Side-chain variants of a minibinder against a DUF3284 domain-containing protein

The target was a DUF3284 domain-containing protein from Listeriaceae.

Target sequence: MKITKKLAISQKECFDTIINSVLHDVKQTTGKKPLVQKLEGMKFKRKMANGSEAIMIITKCTPPEVYEFQTKTHVNTHTTRYTIENTSEHTCEVVYDETVEAKTAMARWNNILVGGILGFTRKKRITRTLAGIEAYIIQQHKELAAKIEKIKARPAYQTPRNTL

Starting binder sequence: LVNKSDKAQMELLETLKKELAIARGKYAKSVAEKGADDPVTKKLKRQVEALSMFVEKLEIASFMFYFLMWLEDKKNNN

The two are predicted to dock like this:
Amino acid sequence: MKITKKLAISQKECFDTIINSVLHDVKQTTGKKPLVQKLEGMKFKRKMANGSEAIMIITKCTPPEVYEFQTKTHVNTHTTRYTIENTSEHTCEVVYDETVEAKTAMARWNNILVGGILGFTRKKRITRTLAGIEAYIIQQHKELAAKIEKIKARPAYQTPRNTL
Amino acid sequence: LVNKSDKAQMELLETLKKELAIARGKYAKSVAEKGADDPVTKKLKRQVEALSMFVEKLEIASFMFYFLMWLEDKKNNN
Repeated sequence: MKITKKLAISQKECFDTIINSVLHDVKQTTGKKPLVQKLEGMKFKRKMANGSEAIMIITKCTPPEVYEFQTKTHVNTHTTRYTIENTSEHTCEVVYDETVEAKTAMARWNNILVGGILGFTRKKRITRTLAGIEAYIIQQHKELAAKIEKIKARPAYQTPRNTL
Repeated sequence: LVNKSDKAQMELLETLKKELAIARGKYAKSVAEKGADDPVTKKLKRQVEALSMFVEKLEIASFMFYFLMWLEDKKNNN
């Protein structure tokens, strides 16, 4: 599954929002927040809801362009990749790419069946999430602008030194 | 950012976890009573495996939902 979306935010803003979420998740799992430079190659064990164990691997982290991870189970390898390019100084294009490689024939048939059932809603959810990144950053711009206006309204800031 | 569809998917995941536990119980009982090679036991095994994979797929699909919750929490706390 591949989704491409243009966003009214920069490449760096989009990438940093995704990475800040990744750093949060790593801190929740390991107790420590790593440097972004240390993310590529990190591996985590995860207990899945079906009781099996998965290995999550950050396979690429090339700021501000690419973030990719895999979730490996005994039956599937799931790969998720974000690729982000500026389309202008303040806009970008995000490509979300998700693939599943089955290790068994049963996993292949399950992926076909489940993909048919969930595929439509999942594409819509991914698209909404990408728009959610945009909405979050636009809100941050508005809050910063409001803080600046409050600073400009303070008597000390607005009172130039015009003394007699 | 989190809507009724997201909540419904999380509820479905919880329901399927419960159904998986029930299916595993039925399989284990069939192994004990009829043996692993019995046709009924083999059918139950395939059902457990299919349901287990469905739970896995749905959980992986839910990772983006946690990101949306994180964004919503950050928005509300700023």

All structures and binding effects described here were computed, and would need to be confirmed by experiment.

The first step made L71→G in the starting binder, and predicted binding to the target deteriorated. L71, on the binder's second helix, had rested against target I133 and Y136. Glycine has no side chain to cover these hydrophobic residues and tends to loosen a helix, either of which could explain the loss. The variant could not be placed reliably on the target.

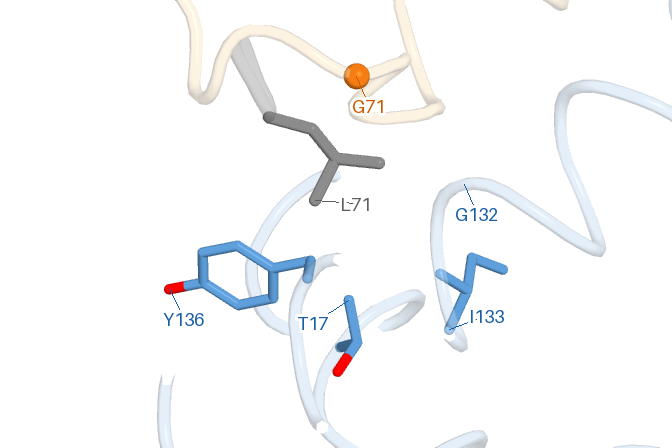
L71→G overlaid on the earlier pose near target I133 and Y136, with the old side chain gray, the new residue orange and the target's residues blue. Here and below, any dashes link polar atoms that lie close in one sampled model; the text counts only contacts that most of the models share.

The E56→R + L68→F variant was predicted to bind less strongly than the template, meaning the best design so far. Binder E56 had formed hydrogen bonds with target T73, N76 and H78, and binder L68 had touched target T129. No dependable binding mode emerged, and either the charge reversal or the bulkier ring may have been responsible.

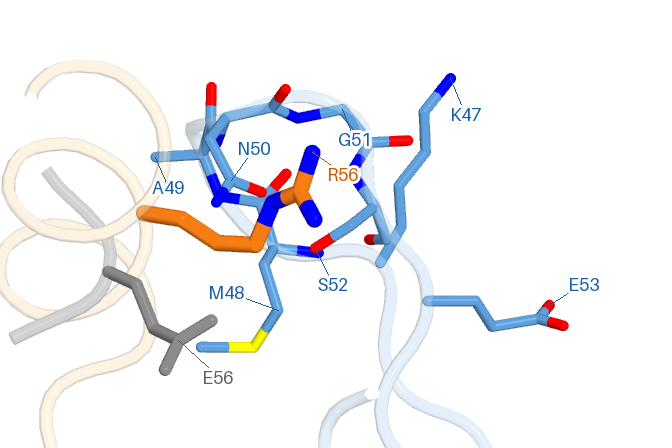
E56→R overlaid on the earlier pose, with target residues K47 through E53.

Against the target, the K75→M variant was predicted to perform better than the template. Near the end of the second helix, lysine had only grazed target Y136 and Q139. Methionine packed against both and against A135, while its backbone hydrogen-bonded to Q139, and binder L71 gained contact with target G132. An uncharged, flexible side chain apparently suited this helical surface. The variant became the template.

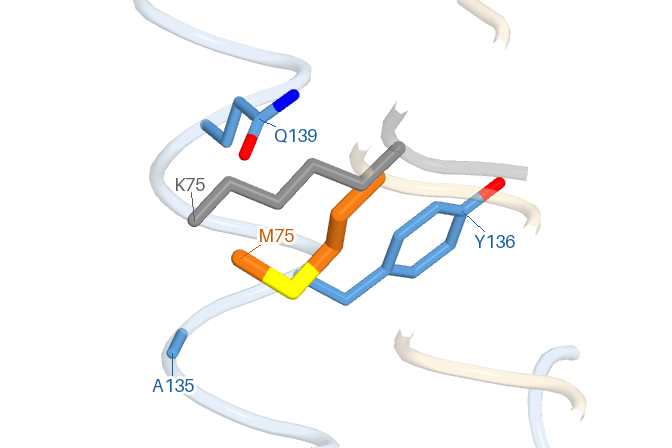
K75→M beside target A135, Y136 and Q139.

Q9→Y + I60→E sent predicted binding sharply down. Q9, on the binder's first helix, had hydrogen-bonded to target R125, and binder I60 had nestled against target M48, T71 and H78. Burying a carboxylate there would probably be costly, but the variant's position was uncertain and the two effects could not be separated.

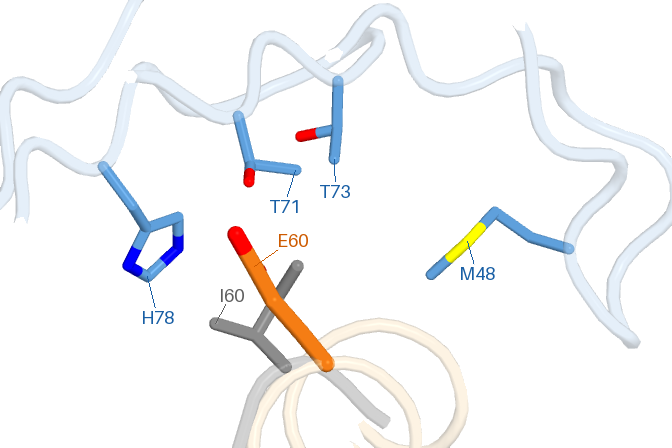
I60→E among target M48, T71, T73 and H78.

For L58→Y + F67→W, computed binding deteriorated greatly. Binder L58 had only brushed target L118, whereas F67 had fitted among target I18, S21, T129 and I133. Both replacements were larger, so crowding was plausible, although there was no trustworthy model of the complex to show it.

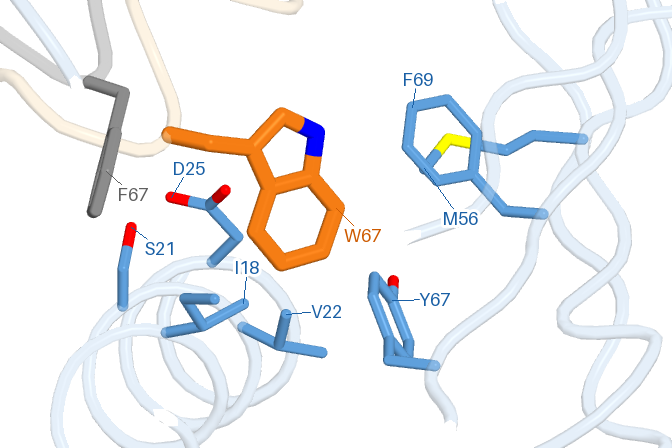
F67→W overlaid on the earlier pose near target I18, S21, V22 and D25.

The M64→R + K74→R variant was expected to bind less strongly. Binder M64 had lain against target Y96, R125, I126 and T129, but arginine found no stable partner, perhaps because its charge was unwelcome beside R125. At binder position 74, contact with target Y136 became marginal. The binder also lost the hydrogen bond from E56 to target H78, along with packing against target R122 and I18.

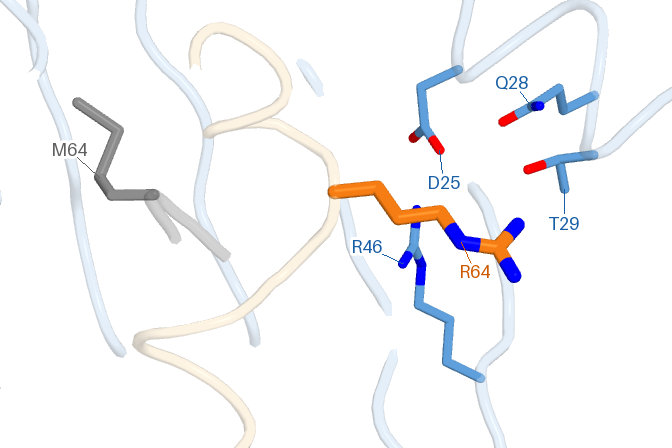
M64→R with the earlier binder overlaid on the new pose, near target D25, Q28, T29 and R46.

The E59→I variant was predicted to perform far worse than the template. Binder E59 had packed against target M48 and A49 and hydrogen-bonded to the A49 backbone. An isoleucine side chain cannot make that bond, which suggested a need for a polar group here, though the variant's own contacts remained unresolved.

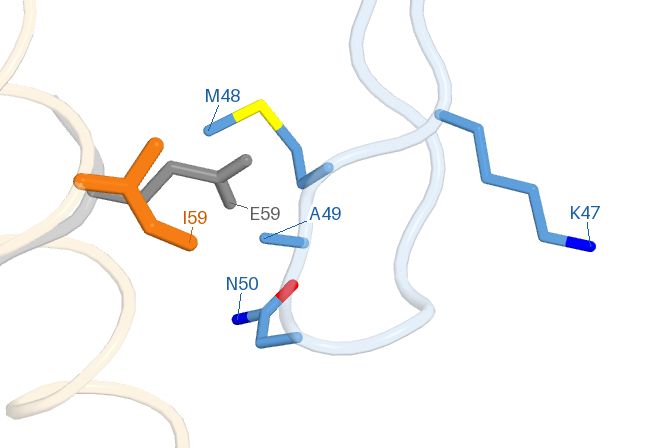
E59→I beside target K47, M48, A49 and N50.

With F54→T + E59→D on the binder, predicted binding rose substantially. T54 exchanged the phenylalanine's contact with target V114 for a hydrogen bond to target N110. D59 kept the glutamate's interactions with M48 and A49 and added a salt bridge to target R46, the shorter acid perhaps placing its charge more favorably. Elsewhere, binder K57 gained a hydrogen bond to target N111 and binder F63 reached target M56, while A61 lost its packing against target R122. Both mutations added polar interactions, so neither could be credited alone, and both passed into the template.

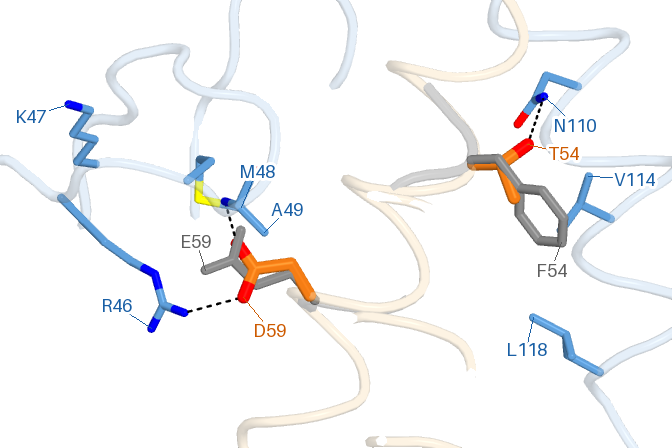
F54→T + E59→D with target R46, M48, A49, N110 and V114.

For E56→Y, modelled binding to the target deteriorated severely. Tyrosine lay against target M48, T73 and N76 but made none of the glutamate's hydrogen bonds. Binder E49 and M53 also lost contact with target M106, and binder K57 with target V114. New packing, including that of binder L68 against target R125, seemed a poor substitute for the polar network.

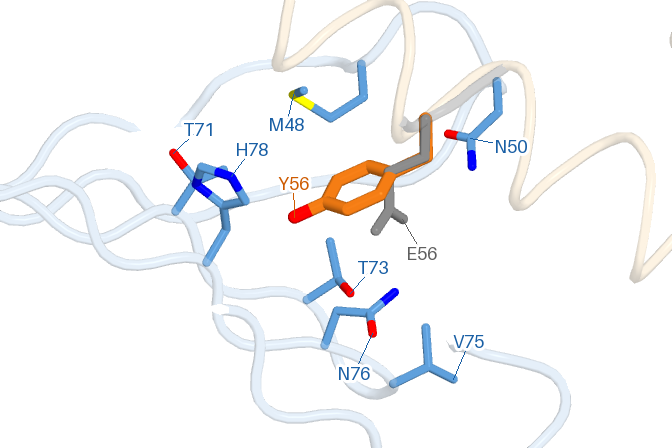
E56→Y among target M48, T73, N76 and H78.

The E56→Q variant was predicted to bind less strongly. Glutamine touched target M48 and hydrogen-bonded to target S52 and T73, but no longer to N76 or H78. Since the amide is about the size of the acid, the result pointed to the carboxylate itself, with its charge and paired acceptor oxygens.

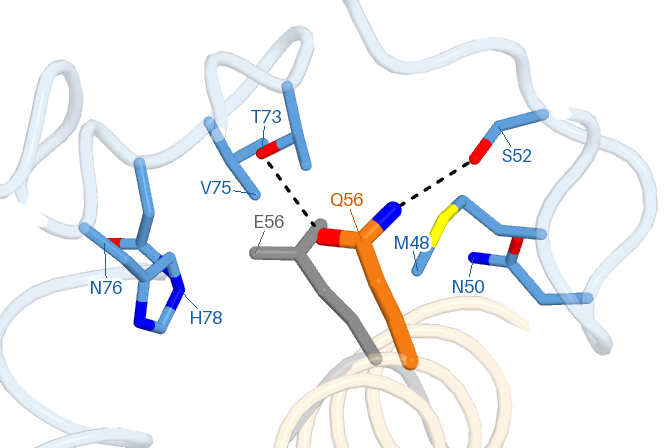
E56→Q among target S52, T73, N76 and H78.

Against the target, D59→R + M75→V was expected to perform much worse than the template, and the variant had no well-defined placement. Arginine put a positive charge where aspartate had paired with target R46. Valine, short and less suited to a helix, replaced the methionine that had spanned target A135, Y136 and Q139. Either could have done the damage.

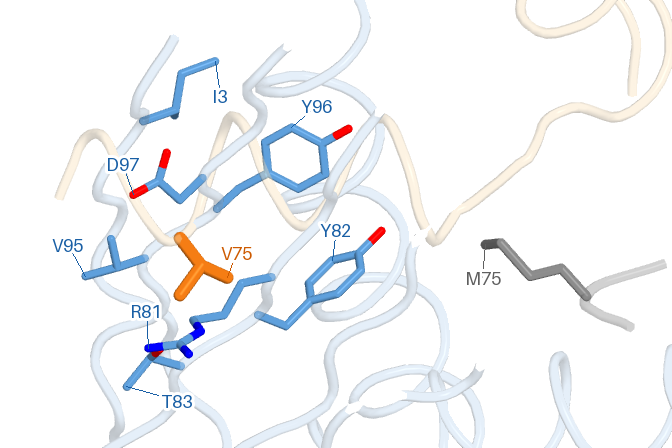
M75→V overlaid on the earlier pose, with target residues including Y82, T83, V95 and Y96.

M53→L + W70→T brought modelled binding steeply down. L53 retained the methionine's contacts with target V75, M106, A107 and N110. Binder W70 had covered target N20, S21 and H24, of which threonine kept only H24, adding a hydrogen bond to target D25. The binder shifted, its F67 meeting D25 and its M64 leaving target Y96, R125 and T129. These changes cast suspicion on the missing indole without clearing the leucine.

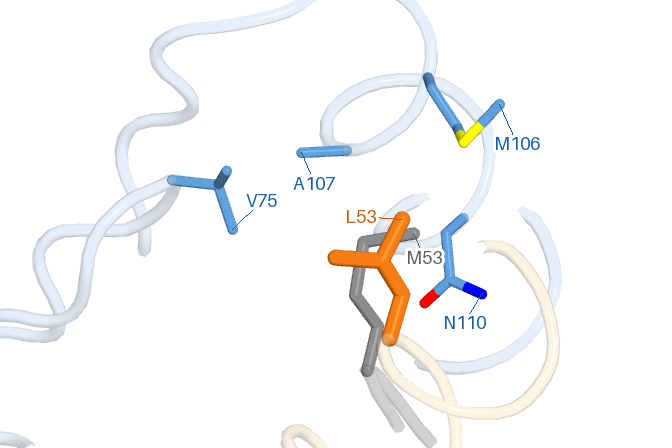
M53→L beside target V75, M106, A107 and N110.

For E49→I, predicted binding persisted about unchanged. Both side chains leaned on target M106, suggesting that this contact did not need a charge. The backbone hydrogen bond from binder A61 to target R122 disappeared without evident cost. The template kept E49.

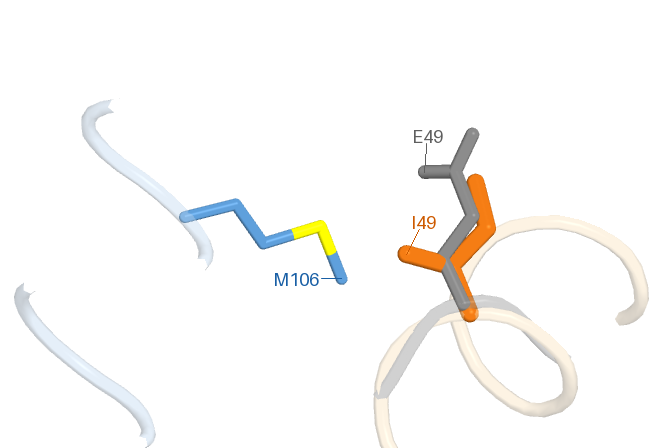
E49→I beside target M106.

The I60→F + W70→F variant was computed to bind much less strongly. F60 kept contact with target T71 and H78, but left M48 and reached E98 and R122. F70 touched the same residues as tryptophan, with a smaller ring. Binder F63 lost target M56, and binder M75 lost target A135. Excess bulk at position 60 or thinner coverage at 70 might have been the cause, but the contacts did not settle which.

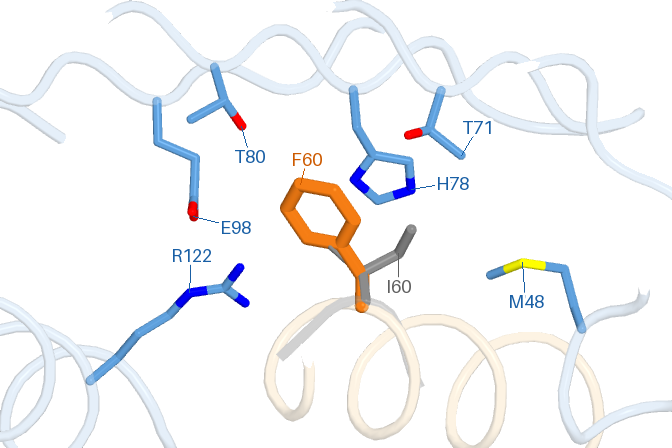
I60→F among target M48, T71, H78, E98 and R122.

The K74→Q variant was predicted to perform on par with the template. Glutamine lay against target Y136 as lysine had, presumably through the methylene groups they share. Binder Q9 gained packing against target R125, and the backbone bond from binder A61 to target R122 was lost. The mutation was not carried forward.

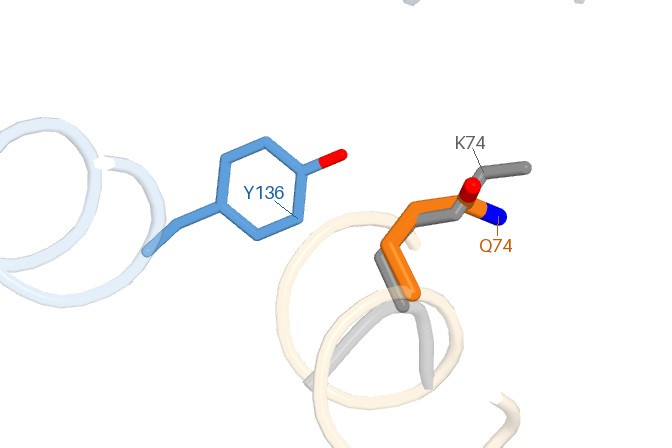
K74→Q beside target Y136.

W70→Q on the binder left computed binding far below that of the template. Glutamine made no lasting contact where tryptophan had covered target N20, S21 and H24. Binder F63 and M64 lost target F69 and Y96, respectively, and A61 lost its bond to target R122. Made alone, this mutation implied that the broad indole helped seat the neighboring stretch of helix.

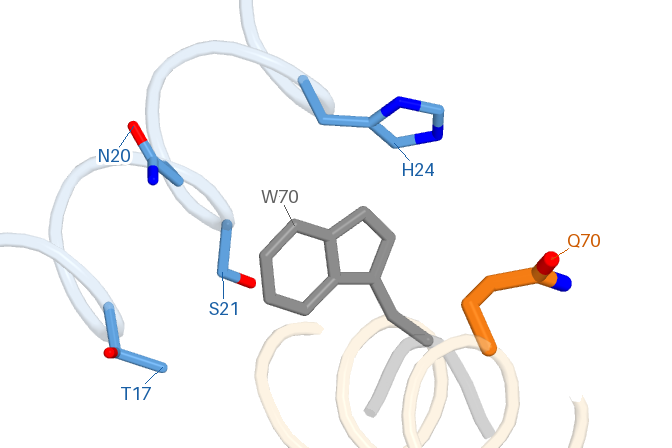
W70→Q beside target T17, N20, S21 and H24.

For E56→I + L58→F, modelled binding deteriorated. I56 touched target N50 and T73 without the glutamate's hydrogen bonds, and the backbone bonds from binder S52 and A61 to target N50 and R122 vanished. F58 packed against target V114 and L118, where leucine had only skimmed L118, and binder F63 reached target T71. The added packing apparently failed to repay the polar losses.

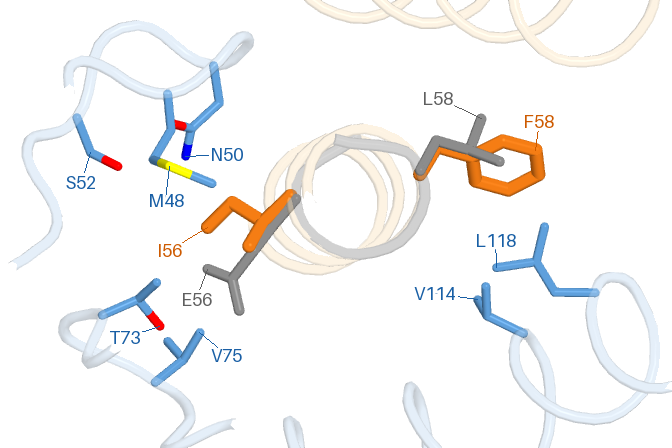
E56→I + L58→F with target N50, T73, V114 and L118.

The A50→W + F65→I variant was predicted to bind more strongly. Alanine had scarcely reached target M106 and N110, whereas tryptophan spread across M106, W109, N110, L113 and V114, with a backbone hydrogen bond to N110. I65 settled against target R125, which phenylalanine had only grazed. Binder R46 replaced E49 against target M106, binder K57 and L68 gained target N110 and R125, and A61 lost its bond to target R122. Covering a largely hydrophobic helix face with an indole was a plausible source of the gain, though neither mutation was tested alone. Both were retained.

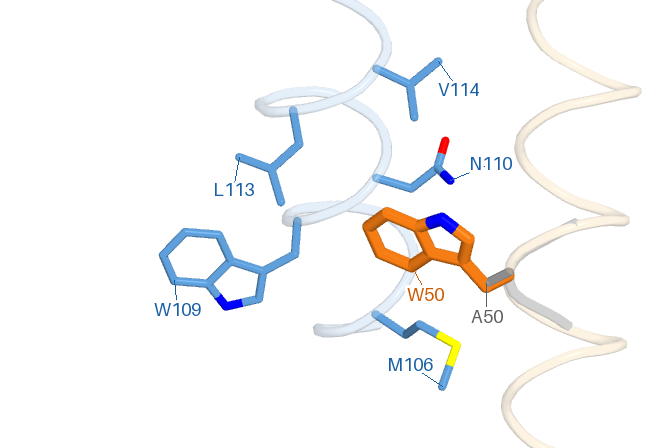
A50→W against target M106, W109, N110, L113 and V114.

The best design overall carried A50→W + F54→T + E59→D + F65→I + K75→M. It was predicted to bind far better than the starting binder, through a confidently modelled interface.

Its sequence was: LVNKSDKAQMELLETLKKELAIARGKYAKSVAEKGADDPVTKKLKRQVEWLSMTVEKLDIASFMIYFLMWLEDKMNNN

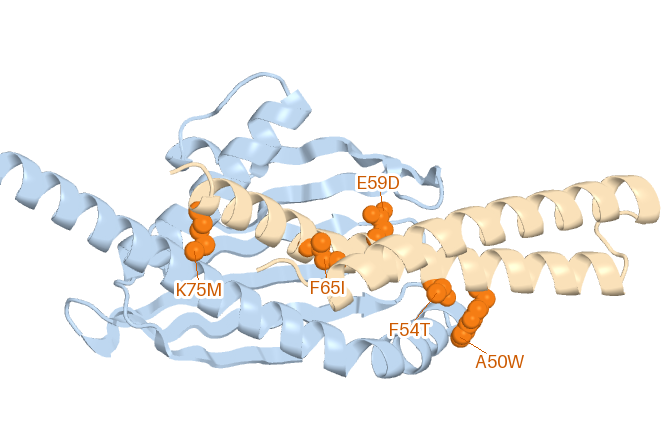
The whole final complex, with the target pale blue, the binder pale orange and the side chains that differ from the start shown as orange spheres.

For this target, the predictions favored a long binder helix with specific polar groups near the middle of its binding face. Position 56 called for glutamate, facing target T73, N76 and H78, and every alternative tried there fared worse. Position 59 called for an acid near target R46 and A49, and did best as aspartate accompanied by T54, which bonded to target N110.

Around these groups, the predictions favored fitted hydrophobic side chains. Single mutations supported tryptophan at binder position 70, leucine at 71 and methionine at 75. Support for W50 and I65, and for keeping I60, M64 and F67, came only from paired mutations, while positions 49 and 74 tolerated the replacements tried alone. The changes to avoid were removing either central acid, trading W70 or L71 for a smaller polar residue or glycine and, less certainly, forcing charge or extra bulk into positions that were already well packed.